Researcher: The target is the Type I restriction enzyme HsdR N-terminal domain-containing protein from Chitinophagaceae.

Target sequence: MITINYPKFNFKIKEEKSKKLIFDEVRKLWVRLTPEEWVRQNFLQYLIQQKHYPASLIAVEKEIFIADVKKRCDIIIYKNSQPFIIVECKEMNVPINEKVINQILTYNQSLRVAILIITNGNSTFAYETLTQKTLTDIPEFNIA

Starting binder sequence: SRERLRVLLEFARDRIDNFEHYWDTQAKPYLEEFAEKLRSGSSSGSSGLSEMDRENLRGIVEYFKEFIAGAKEDLRRIIREARQ

Structure prediction before any mutation:
Amino acid sequence: MITINYPKFNFKIKEEKSKKLIFDEVRKLWVRLTPEEWVRQNFLQYLIQQKHYPASLIAVEKEIFIADVKKRCDIIIYKNSQPFIIVECKEMNVPINEKVINQILTYNQSLRVAILIITNGNSTFAYETLTQKTLTDIPEFNIA
Amino acid sequence: SRERLRVLLEFARDRIDNFEHYWDTQAKPYLEEFAEKLRSGSSSGSSGLSEMDRENLRGIVEYFKEFIAGAKEDLRRIIREARQ
Repeated sequence: MITINYPKFNFKIKEEKSKKLIFDEVRKLWVRLTPEEWVRQNFLQYLIQQKHYPASLIAVEKEIFIADVKKRCDIIIYKNSQPFIIVECKEMNVPINEKVINQILTYNQSLRVAILIITNGNSTFAYETLTQKTLTDIPEFNIA
Repeated sequence: SRERLRVLLEFARDRIDNFEHYWDTQAKPYLEEFAEKLRSGSSSGSSGLSEMDRENLRGIVEYFKEFIAGAKEDLRRIIREARQ
């Protein structure tokens, strides 16, 4: 498990008709601020600001098709025309235990992603498929 | 080197593919919905853009500007590598 100490990122937050909204800097639109969305937005900024992934290479809530089955990925990053990182976001109250990890590993097996990440904002699990190892840190972006 | 150039070209392609996805799933549907609102008319009078419409259009512009800036940087890297 990785513990990420998020710095205080500068989010744009507003309230409309008793609903809190947060501005998604990747998609450039206002989305409803839920507990899961808070986790997603912090992880997005962590990837961009701390790990230097270009925002325009990140897709959020992207639907992809595998053998005619539609799959929605919370965060996906491509590298060398292949899925490089997929992140599954859970709200903080959802424990990241062995059962959850195994379900997400099985669900994402057919994607052939290089790194699979599961986070609830408090704990982060990262798995590198080629080495079959858990990671101790999220890799920094590089073009190579 | 040729391998480095190939990597840079694929990186630029990934950015373009991600932009195409954004365009097809977010920008174009918004623009089509907006155009339909204008076409179906405002027999009730108000012809101005709503606050939400302005926010959404601004977001599309901002996304496009970020994409262009990134694409220009991609091209600079490619040209530099090709020159040796």

Modeller: All structures and binding effects discussed here are computed, not measured.

Researcher: What does D14W/Y63S do to the starting binder?

Modeller: Predicted binding is much weaker. In the parent sequence, D14 on helix 1 hydrogen-bonds to the target's N80 and S81, while Y63 on helix 2 rests against target V26 and K28. The variant has no reliable placement. Tryptophan may crowd the loop and serine gives up an aromatic surface, but neither mutation can be singled out.

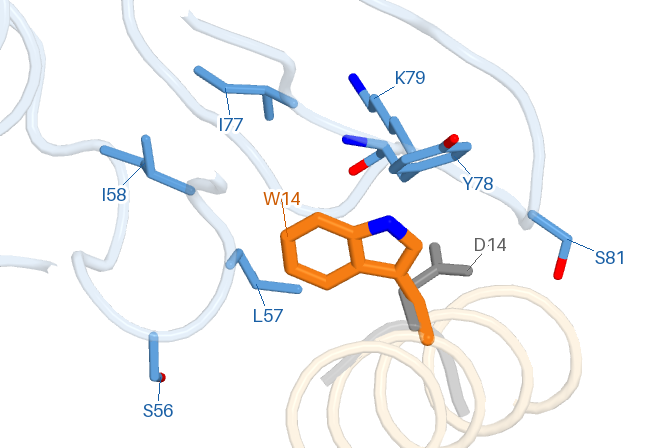
D14W overlaid on the parent pose near target Y78, K79 and S81, with the old side chain gray, the new one orange and target residues blue. In every panel, a dashed line is a polar contact in that particular model; a bond that most other predictions lack is treated as absent in the text.

Researcher: And D14S alone?

Modeller: This design is predicted to bind worse. Serine still reaches the backbone of target N80 and S81, but lacks aspartate's additional hydrogen bond to S81. That loss may matter in this sequence, even though binder N56 gains contact with target L29 and binder E62 forms a salt bridge with target K28.

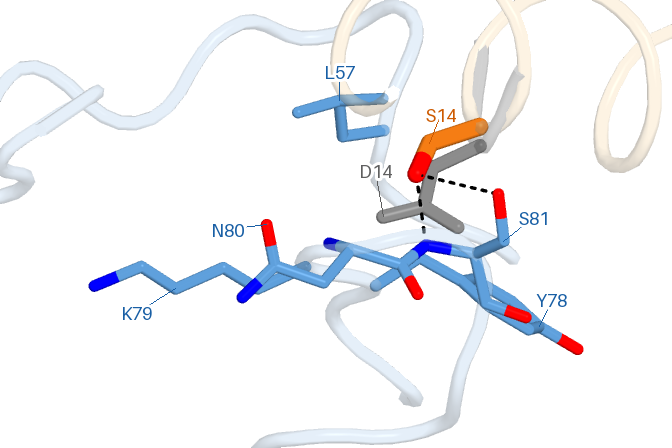
D14S beside target Y78, N80 and S81.

Researcher: How does N18F/Y22F fare?

Modeller: It comes out far behind in the prediction. On helix 1, N18 normally hydrogen-bonds to the backbone of target S56 and I58, and Y22 just grazes target R27. Phenylalanine's side chain cannot make such bonds, which is a plausible cost, but the binding mode becomes uncertain and either mutation could contribute.

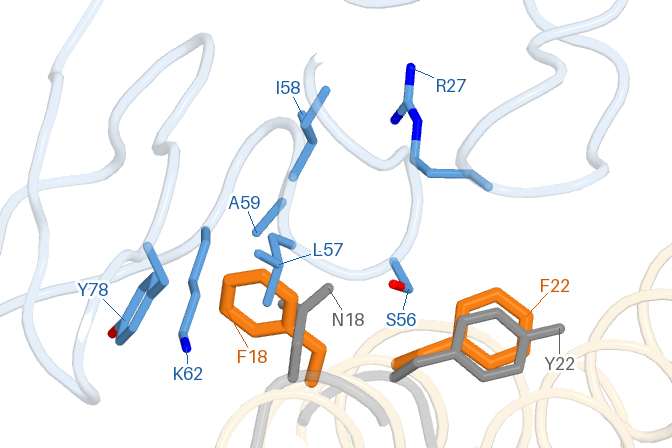
N18F/Y22F with target R27, S56, L57 and I58.

Researcher: What about F11P/E55N?

Modeller: The pair is computed to be strongly unfavorable. Binder F11 sits against the target's hydrophobic L57, F141 and I143. Binder E55 forms a salt bridge with target K14 and a hydrogen bond with W30. No dependable complex emerges for the variant. Proline removes the ring and may distort helix 1, while asparagine removes the charge.

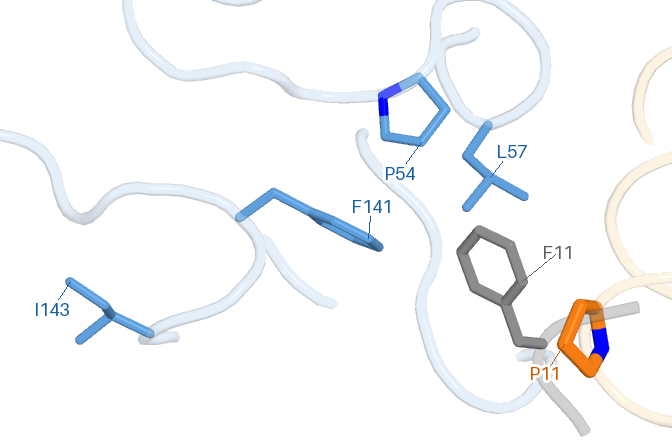
F11P among target P54, L57, F141 and I143.

Researcher: What happens with N18Q?

Modeller: It is predicted to impair binding severely, leaving the binder's position unresolved. Glutamine keeps the amide but adds a methylene. The bonds to the backbone of target S56 and I58 therefore seem to depend on asparagine's exact reach as well as its polarity.

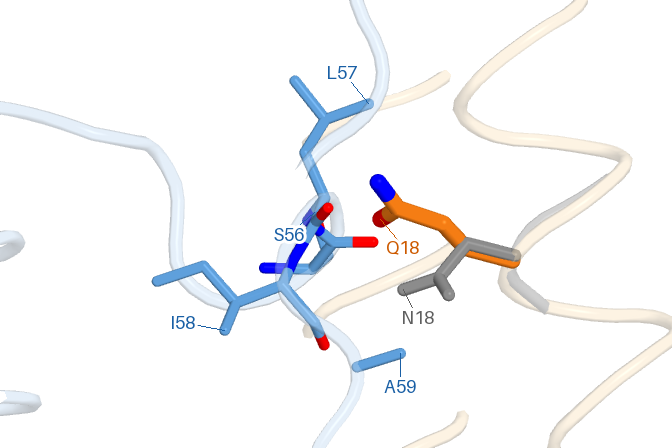
N18Q overlaid on the parent pose beside target S56, L57, I58 and A59.

Researcher: And E55K?

Modeller: Predicted binding is far weaker. The mutation replaces the acidic partner of target K14 with another positive charge, and removes the acceptor for target W30's hydrogen bond. Repulsion is a reasonable inference, although the new contacts cannot be assigned reliably.

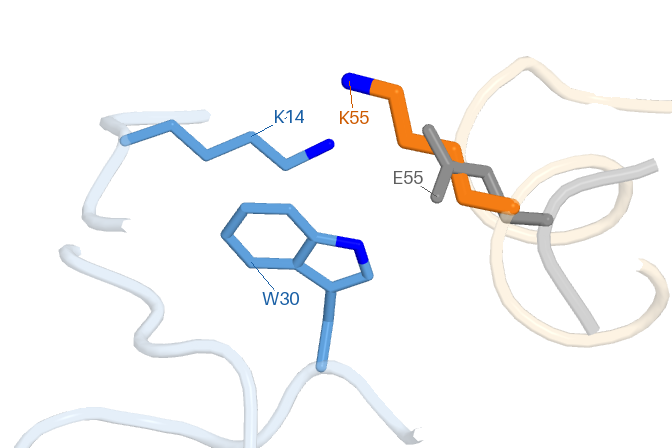
E55K with target K14 and W30.

Researcher: How does D14S/Y63R compare?

Modeller: It is predicted to bind much worse than the parent sequence, with no convincing bound arrangement. D14S already carries a cost in this background. Arginine may add to it by replacing the ring against target V26 and K28 with a positive charge near that lysine.

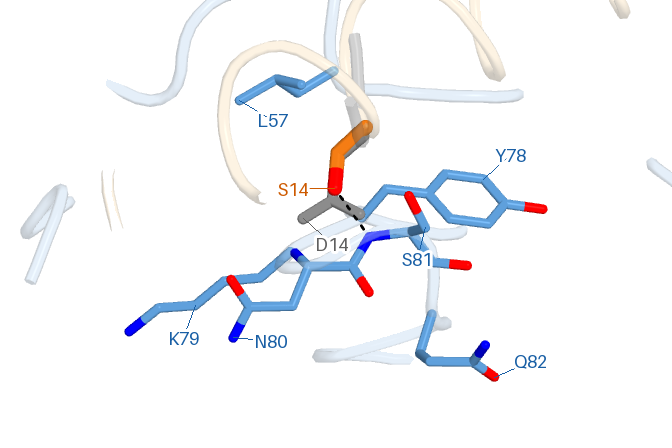
D14S near the target stretch from Y78 to Q82.

Researcher: What does D14Q/G59N do?

Modeller: This design falls far behind in the prediction. Glutamine lengthens and neutralizes the side chain that bonds to target N80 and S81. Asparagine adds bulk on helix 2, where G59 only brushes target K28. Either could disturb the fit, but the modelled complex is too uncertain to say.

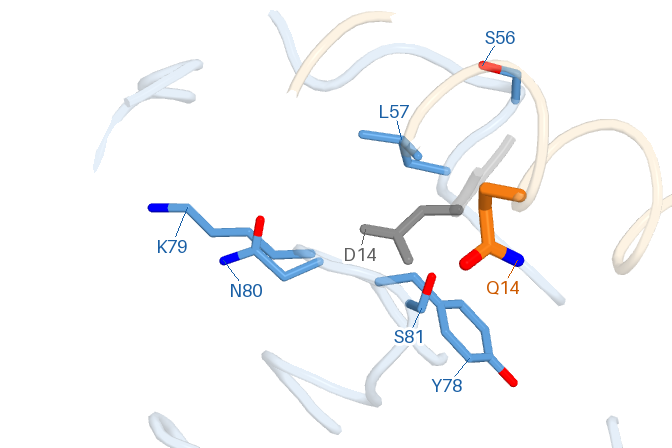
D14Q beside target L57, Y78, N80 and S81.

Researcher: And R4F?

Modeller: It is computed to be highly unfavorable. R4, near the start of helix 1, has only glancing contact with target I143 and A144, and the variant has no trustworthy placement. The contacts do not explain so large an effect.

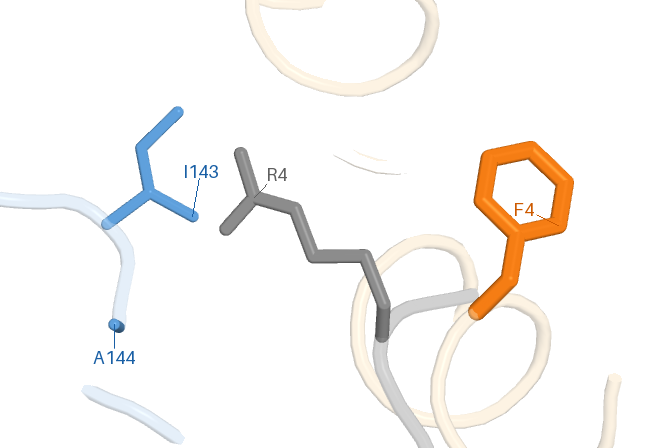
R4F overlaid on the parent pose near target I143 and A144.

Researcher: What about D17I/E66D?

Modeller: Predicted binding is stronger, and this design becomes the parent sequence. On helix 1, D17 has no consistent partner, whereas isoleucine lies against target Y78 and S81. On helix 2, the shorter D66 retains the salt bridge to target K28. Elsewhere, binder Y22 gains a hydrogen bond to the backbone of target R27, and binder R15 and Y30 settle against target S56 and L29, respectively. Covering Y78 with a nonpolar side chain may help, though the two mutations are not separated.

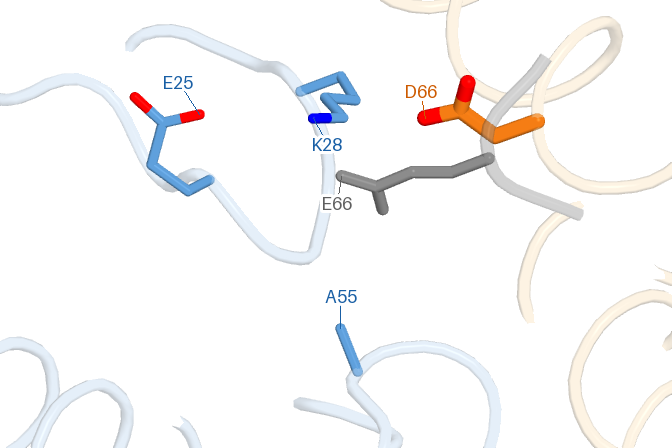
E66D with target E25, K28 and A55.

Researcher: How does I17H/Y63W fare from there?

Modeller: It is predicted to bind far worse. The more polar histidine keeps contact with target S81 but loses Y78. Tryptophan lies against target R27 and K28, as tyrosine does in this parent, and adds a hydrogen bond to the backbone of V26. The lost packing, the larger ring or both may outweigh that bond.

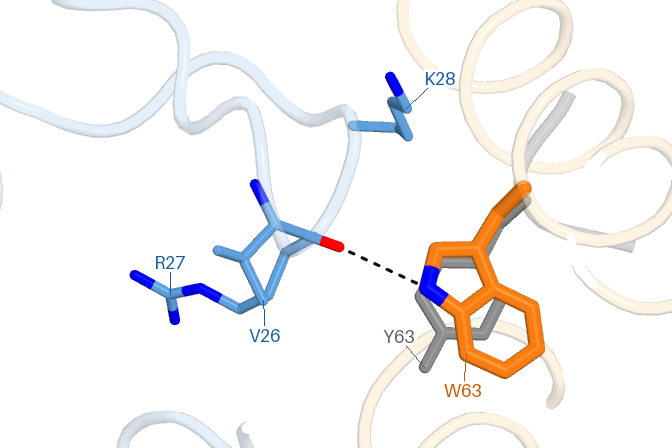
Y63W beside target V26, R27 and K28.

Researcher: And M52V?

Modeller: It comes out ahead in the prediction and is carried forward. This helix 2 methionine contacts target K14, E16, L21 and W30, and valine keeps all but K14. Binder S50 gains a hydrogen bond to target E16 and binder N56 meets target W30, although binder I17 loses target S81. The compact hydrophobic side chain may let the helix sit more snugly on these strands.

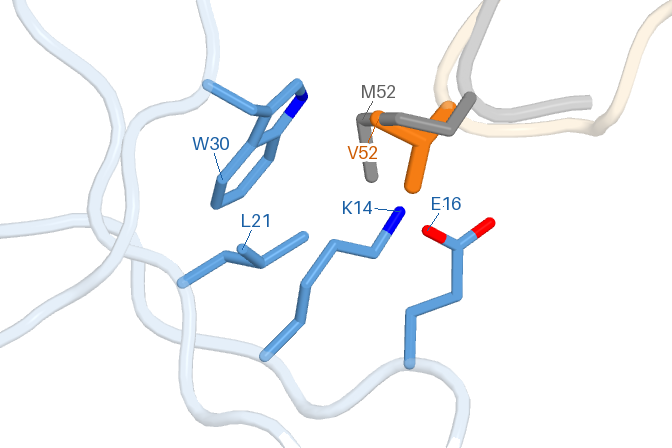
M52V among target K14, E16, L21 and W30.

Researcher: What does E10N do?

Modeller: Predicted binding is essentially unchanged, so the parent sequence keeps E10. On helix 1, glutamate leans against target N80, whereas asparagine hydrogen-bonds to it. Binder V7 and N18 also pick up contacts with target A144 and L57, respectively, without an evident net benefit.

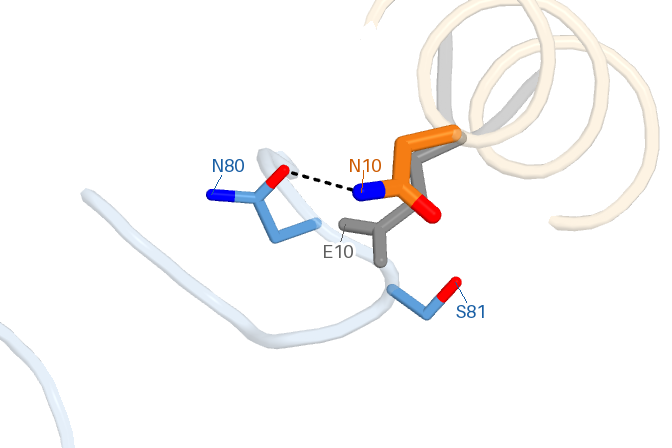
E10N beside target N80 and S81.

Researcher: And Y22F by itself?

Modeller: It is predicted to impair binding greatly. Without the hydroxyl, the hydrogen bond to the backbone of target R27 disappears and the ring hardly reaches that residue. Binder N56, I60 and Y63 also lose packing against target W30, L29 and R27, respectively. Binder Q26 bonds to the R27 backbone instead, apparently without compensating. The hydroxyl may hold this whole region in register.

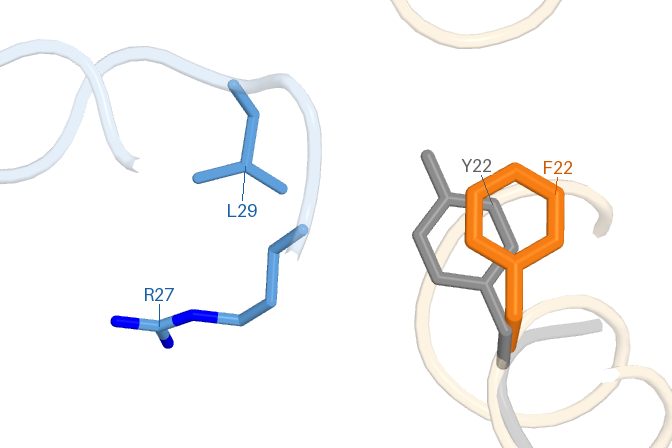
Y22F with target R27 and L29.

Researcher: What happens with V7A/D14S?

Modeller: The pair is computed to be favorable, and both mutations enter the parent sequence. On helix 1, alanine gives up valine's packing against target I143 for only light contact there and at A144. Serine keeps contact with target Y78 and the backbone bonds to N80 and S81, but drops K79 and the additional S81 bond. Meanwhile, binder R15 gains packing against target L57, and binder I17 against Y78 and S81. Smaller side chains may let the helix settle closer. Since D14S alone is unfavorable in the starting sequence, its effect may depend on context, or V7A may outweigh its cost.

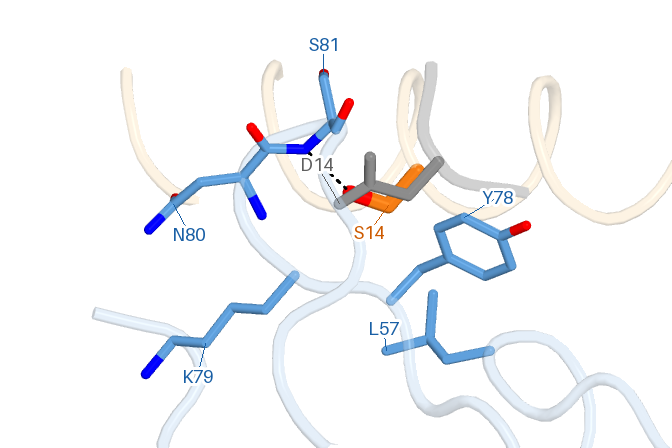
D14S with target L57, Y78, K79, N80 and S81.

Researcher: How about H21Q/N56V?

Modeller: Predicted binding is much weaker. On helix 1, glutamine stays against target K62 but loses histidine's hydrogen bond to Y78. On helix 2, valine keeps target L29 but loses asparagine's packing and backbone bond with W30. Binder Y22 also lets go of target R27, and binder E55 ends up near the like-charged target E16. The lost polar anchors probably matter, though each mutation's share is unknown.

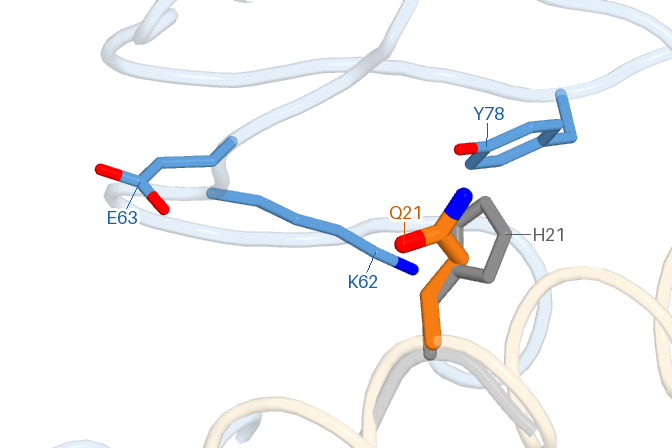
H21Q near target K62, E63 and Y78.

Researcher: Which design is best overall?

Modeller: The one carrying V7A/D14S/D17I/M52V/E66D, which is predicted to bind far better than the start and has a confidently modelled interface.

Its sequence is: SRERLRALLEFARSRIINFEHYWDTQAKPYLEEFAEKLRSGSSSGSSGLSEVDRENLRGIVEYFKDFIAGAKEDLRRIIREARQ

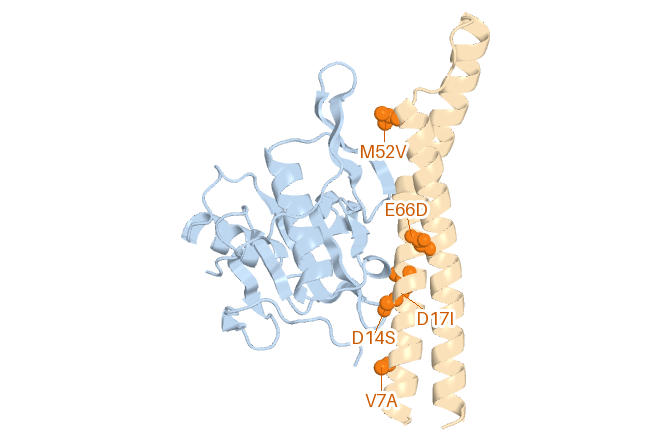
The final complex, with the target pale blue, the binder pale orange and side chains that differ from the start as orange spheres.

Researcher: What does this target want from a binder?

Modeller: The predictions favor precisely placed polar groups. The clearest cases are the binder's short amide at N18 for the backbone of target S56 and I58, the hydroxyl of Y22 for the backbone of target R27, and the acid at E55 for target K14 and W30. A compact hydrophobic residue at binder position 52 suits target L21 and W30.

Paired mutations lend less direct support to an aromatic F11 on the target's L57, F141 and I143 patch, a nonpolar I17 and hydrogen-bonding H21 at target Y78, N56 at target W30, and Y63 at target K28. The best design also keeps an acid at position 66 for that lysine, and a small polar residue at 14 for the target's N80 and S81 loop.

The predictions argue against lengthening the binder's N18, removing the Y22 hydroxyl, reversing the charge at 55 or replacing R4 with phenylalanine. More tentatively, they disfavor larger residues at 14 and proline at 11.